The target is an exo-alpha-sialidase from the Terrabacteria group, or possibly one domain of it. Its site consists mostly of loops, with contributions from strands and helices.

Target sequence: MSAKTVRLLVGTKKGLYQIQSDADRKKWTLLEGSYGAPAPIHHASYDPRDGSMYAAINSTWGGSRIEYSRDMGKTWTVSKNPSFPQGSDRTFYQTWHVEPGHAKTPNVIWAGTEPAALWKSLDRGETWELNKALDDQPSRKEWVPGFGGMGLHSIAIDAADPNKMQVGISVGGVYTTNDGGASWTRDNTQVGAPNPTSGETPRPDVFGCIHKLLAHPRVSGVRFMRVHLEVYWRDPGETTWTYRTTGLPTHFGFAAAIHPRDSKTAWCIPLHDTKRTAEDGIAVYKTTDKGATWTRHDQGLPKGAPLESLREGMDNDEFDDVGLYFGTANGDVYASRDEGKSWERIAQYLPYVTSVHAATLE

Starting minibinder, 82 residues: MGSNYENAMAAMEKVFDYDSKKGGSDTLYRVYRKLFNVAETGNVEEFKESITEKELKEFKNVFESQKGYMSEEDIEFFKELM

Structure prediction before any mutation:
């Protein structure tokens, strides 16, 4: 068996950093230098289909752009766009997410932006085309800014059928296509309820404020969703979202991951509902029963530290003993080699971490 | 009178409330983003210098629609920016 390693792509408010493991995931090396500083890097991703990397570089100095690398991040090329069509009144602010496409569509890459829009590349990220069917949705006028803006950030591609996709929009909810993005249906049924902790009546679509929507990478139809104040699960064939927050200590959070093979196992990092940090100490909660019950894990995490892991701050690898990784606003990166049971800090003193993407290298 | 951060956050809330009732626009989203910059930086002058005629019209529409729900401080902040 060839030795696997992990390369973390760590997006920060001041550039992209990379952290490389040895084969045992016991030694971690912060690769020399950052890329794109001082620009914020909202997200970066690795495409296992061809080894390419993508970065969302969001700078007022050089403009907001997507860049791609064909040589494992040694050199980068600026994509020719995305940009809204000539005559559009929309102002392009930033890219929030770059998602490699399904194995059956080898050159296809997707991107989500602010203001919320979906973009498709047919040429491995060199050029991008606006998905007009989503952009022209009559309900788009109901989308509102969430905390940090109005962005499309989750792009969930079905494990078996690349024509089946869902997108998550803050605050716009979930939109579903079954025809490769030619048409979309708003899919917010049973998402959101009055805040059970505060008793506050939410604004319309508050529980449609999607923080992370994950498709299981191998089991068609399975979805795990982290919204602003709740966690939801969906099984194959279901048209509603099953409420799965019971057993978590709080309702609020961003960080989420799903086991790459087991369709019943997922992780999240609850944060305080109003203070937005891990007020009682950061912990990772694991389910093995589709969110019906949750188990707290905090071994090796700092005690009582009010840390936060936001946006795209958590990811997993493809090892048999699944590795998990999360970054924090104070610049730490934590790793687990045992599916979240225990944790160690593998990097510190980075700029504010916005995203962590775990590339399993063969 | 509250800080520029507090006043900008309150103004963003009024834009959000207006947006939710009337339907959003790209112009209104640009106004929202400029208020967000005031909340982050405290820089009211940058808002005034950067706002376009079309954007200012939308900002005034928010004010007229929402002023019945505003505090005196909110009203003063909107007037300062207009």

On the target, charged residues such as D89, R90, E114 and R140 accompany a nonpolar, glycine-rich loop running from W143 to M150. All structures and binding effects here come from computation, not experiment. Each mutant is a binder built from the baseline, the best design so far, and compared with it.

## G24S

The predicted outcome of G24S is no real change in binding. This binder loop position keeps its backbone hydrogen bond with target K141, while serine adds packing against K141 and a hydrogen bond to the target's W143 backbone. The extra contacts bring no evident benefit, and the baseline stands.

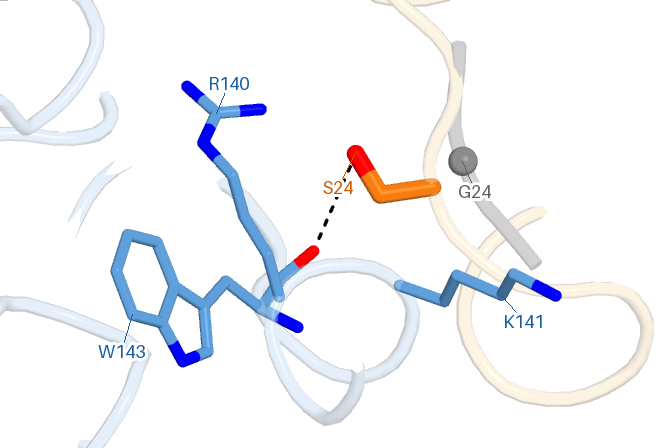
G24S near target R140, K141 and W143, with the old residue gray, the new one orange and target residues blue. Here and below, any dashes link polar atoms that lie close in one sampled model; some don't hold up in repeat predictions, and the text doesn't count them.

## F16Y/D26H

Binding with F16Y/D26H is predicted to worsen sharply. In the baseline, F16 of helix 1 rests against target V144, and D26 of helix 2 forms a salt bridge with target R90. The mutant cannot be placed reliably. Losing the negative charge is a plausible cause, but the two mutations are not separated.

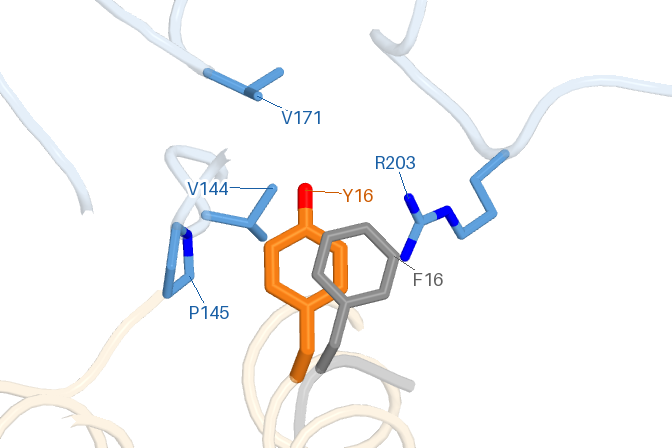
F16Y, overlaid on the baseline's pose, near target V144, P145, V171 and R203.

## R30M

Under R30M, computed affinity falls steeply. From helix 2, arginine forms a salt bridge with target D89, hydrogen-bonds to its backbone and lies against target T91. Methionine is long but can replace neither polar interaction, which probably explains why no dependable binding geometry emerges.

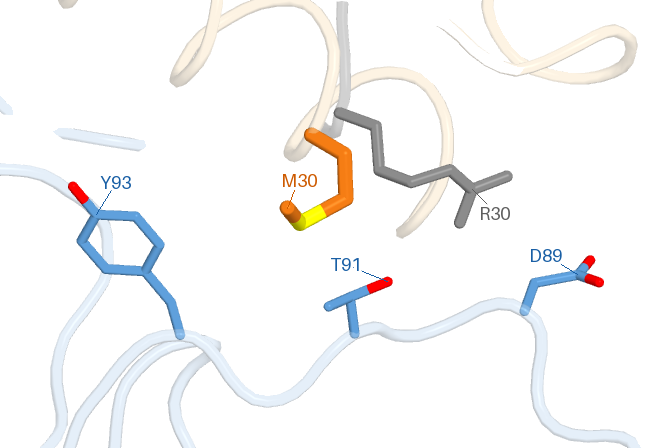
R30M near target D89, T91 and Y93.

## Y32W/F36K

The Y32W/F36K mutant is predicted to outperform the baseline. On helix 2, the larger W32 ring keeps tyrosine's contact with target P145 and also reaches G149. K36 meets target G148, where phenylalanine has no stable contact. Glycines leave backbone exposed for side chains to cover, so either mutation may help. Both are carried forward.

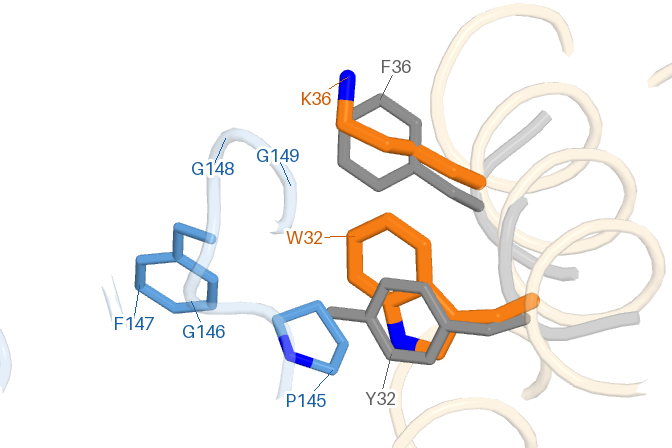
Y32W/F36K beside target P145 through G149.

## D26N/R30V

Carrying D26N/R30V, the binder is expected to engage the target far less readily. The mutations remove the helix 2 charges that pair with target R90 and D89, respectively, and the complex becomes uncertain. The loss of both salt bridges is the likely reason.

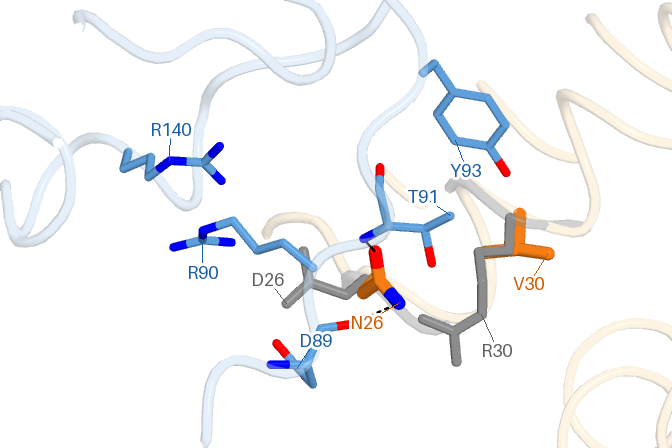
D26N/R30V near target D89, R90, T91, Y93 and R140.

## S20V/R30K

According to the model, S20V/R30K likely diminishes binding. In helix 1, V20 trades serine's marginal contact with target V144 for packing against target D205. K30 keeps the hydrogen bond to the target's D89 backbone but loses the salt bridge and the T91 contact. Positive charge alone thus seems insufficient, although V20 may share responsibility.

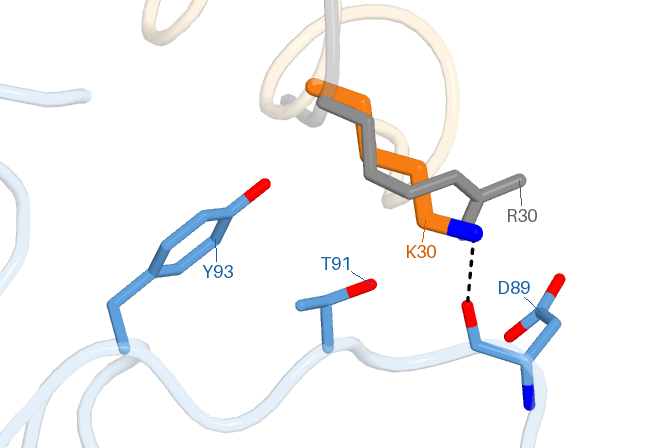
R30K near target D89, T91 and Y93.

## F16R/G24S

The computed outcome of F16R/G24S is a gain in binding. R16 still lies against target V144 and replaces phenylalanine's packing on target P145 with a hydrogen bond to its backbone. S24 again adds contact with target K141. Since G24S alone is neutral in the starting design, arginine, with its nonpolar stem and polar tip, is the likelier contributor. Both mutations join the baseline.

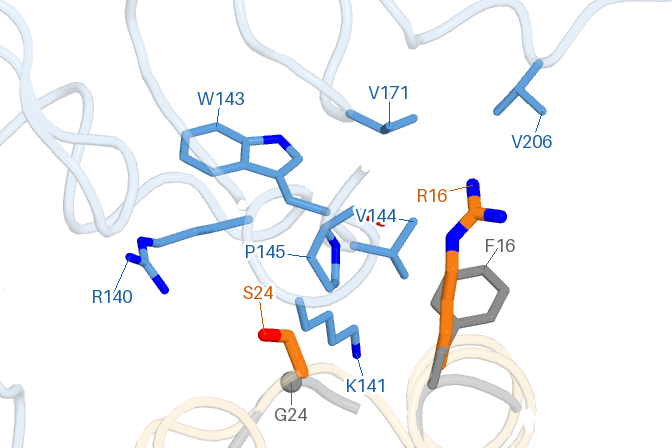
F16R/G24S near target K141, W143, V144 and P145.

## S24N/W32Y

Modelled binding with S24N/W32Y worsens. N24 keeps serine's contacts, touches target M150 and hydrogen-bonds to the target's W143 backbone. Y32 gains a hydrogen bond to the target's G146 backbone but loses G149, while binder R33 adds packing against target E114. Tryptophan's coverage may outweigh these additions, though asparagine could carry its own cost.

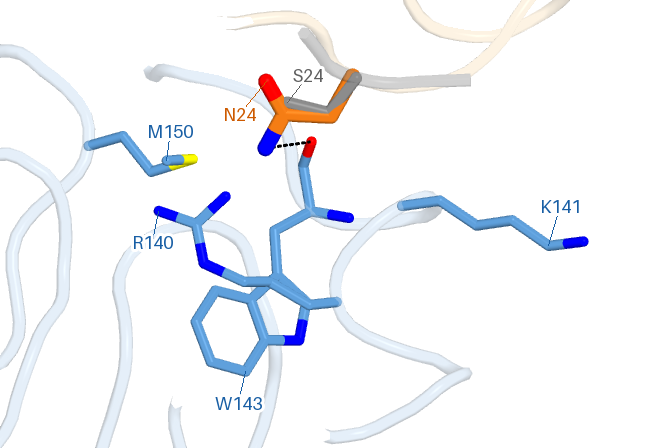
S24N near target R140, K141, W143 and M150.

## M9K/W32F

Under M9K/W32F, predicted affinity hardly moves. In helix 1, K9 only grazes target F147, against which methionine packs. F32 retains target P145 but not G149, and binder R33 again gains packing against target E114. Losing the G149 contact is therefore not always costly, and the contacts do not say why. The baseline keeps M9 and W32.

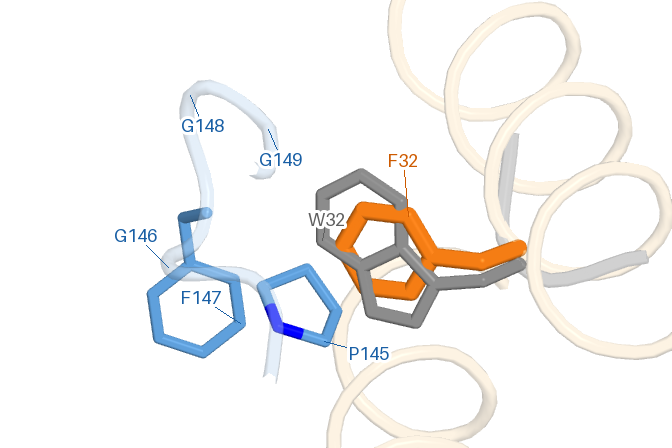
W32F beside target P145 through G149.

## R16W/D26E

The R16W/D26E mutant performs far worse than the baseline in the prediction. W16 stays against target V144 but loses the hydrogen bond to P145. E26 keeps the salt bridge with target R90 and adds one with R140. Elsewhere, binder Y29 loses contact with target P115, and binder K54 loses its salt bridge with target D89. The bulkier ring or the longer acid may shift the binder enough to disturb other contacts.

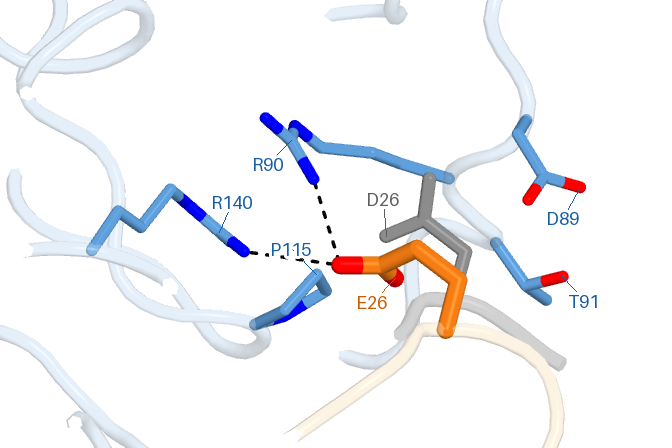
D26E near target D89, R90, T91, P115 and R140.

## R30N/W32I

With R30N/W32I, the binder is expected to bind much less readily. N30 hydrogen-bonds to target T91, Y93 and the D89 backbone, but forms no salt bridge. I32 reaches only target P145. Binder K36 trades packing on target G148 for a hydrogen bond to the F147 backbone, while binder D26 and K54 gain contacts with target R140 and D89, respectively. These apparently cannot compensate, consistent with the other mutants lacking R30, though I32 may contribute.

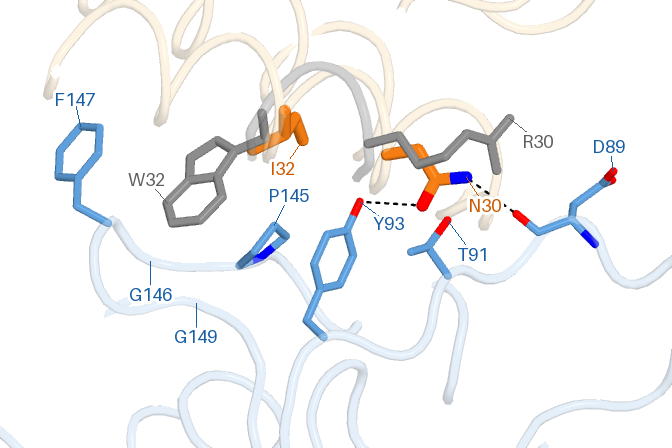
R30N/W32I near target D89, T91, Y93, P145 and G149.

## Y29N

The model indicates that Y29N likely weakens binding severely. This helix 2 tyrosine nestles among target Y93, E114, P115, P145 and M150, hydrogen-bonding to E114 and the M150 backbone. Asparagine is presumably too short to fill that space, and the mutant has no reliable placement.

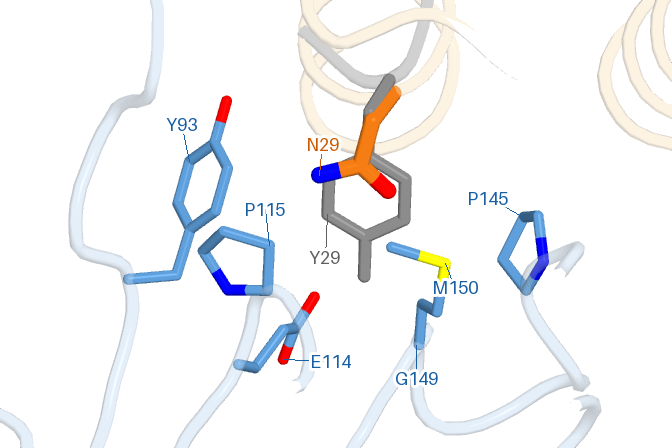
Y29N among target Y93, E114, P115, P145, G149 and M150.

## S20I

The predicted outcome of S20I is stronger binding. Like serine, isoleucine only brushes target V144, and it adds a faint contact with target D205. Elsewhere, binder R16 and D26 gain salt bridges with target D205 and R140, respectively, and binder S24 exchanges packing on target K141 for another hydrogen bond to its backbone. The benefit may thus be indirect, perhaps through the seating of helix 1. S20I is kept.

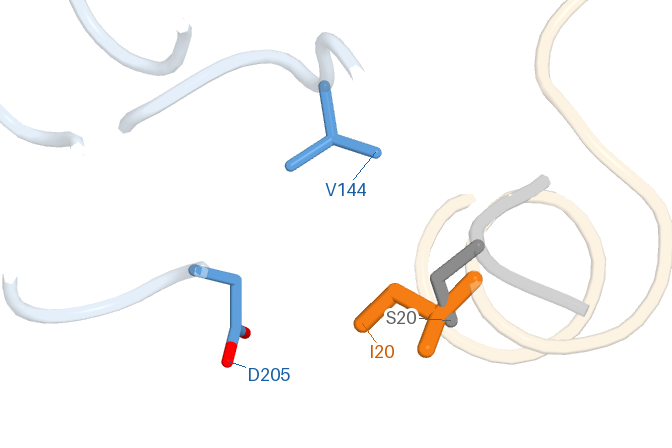
S20I near target V144 and D205.

## The resulting design

The best design carries F16R/S20I/G24S/Y32W/F36K and is predicted to bind far better than the start, with a confidently modelled interface.

Final sequence: MGSNYENAMAAMEKVRDYDIKKGSSDTLYRVWRKLKNVAETGNVEEFKESITEKELKEFKNVFESQKGYMSEEDIEFFKELM

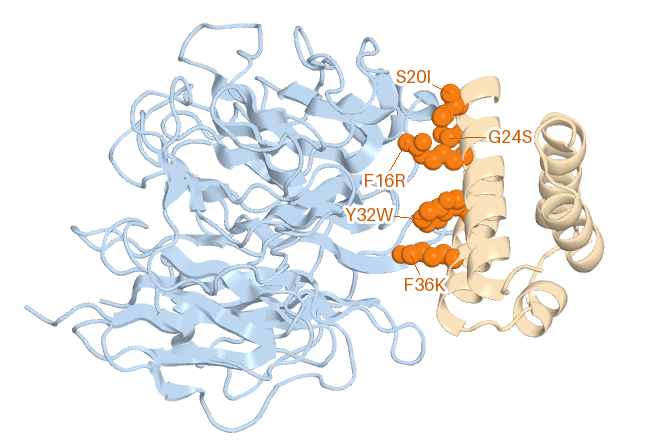
The final complex, with the target pale blue, the binder pale orange and mutated side chains as orange spheres.

The predictions favor a binder anchored by helix 2. Single mutations give the clearest support to Y29, whose ring and hydroxyl suit the pocket around target E114, and to R30, which pairs with target D89. Paired mutations suggest keeping a short acid at binder position 26, facing target R90 and R140, and an aromatic ring at 32, over target P145. Binder R33 and K54 supply further salt bridges but are untested.

On helix 1, the predictions favor arginine at 16 and isoleucine at 20, while loop position 24 accepts glycine or serine. They disfavor shrinking Y29, replacing R30 even with lysine, and giving up the salt bridges to target D89 in exchange for additional contacts elsewhere.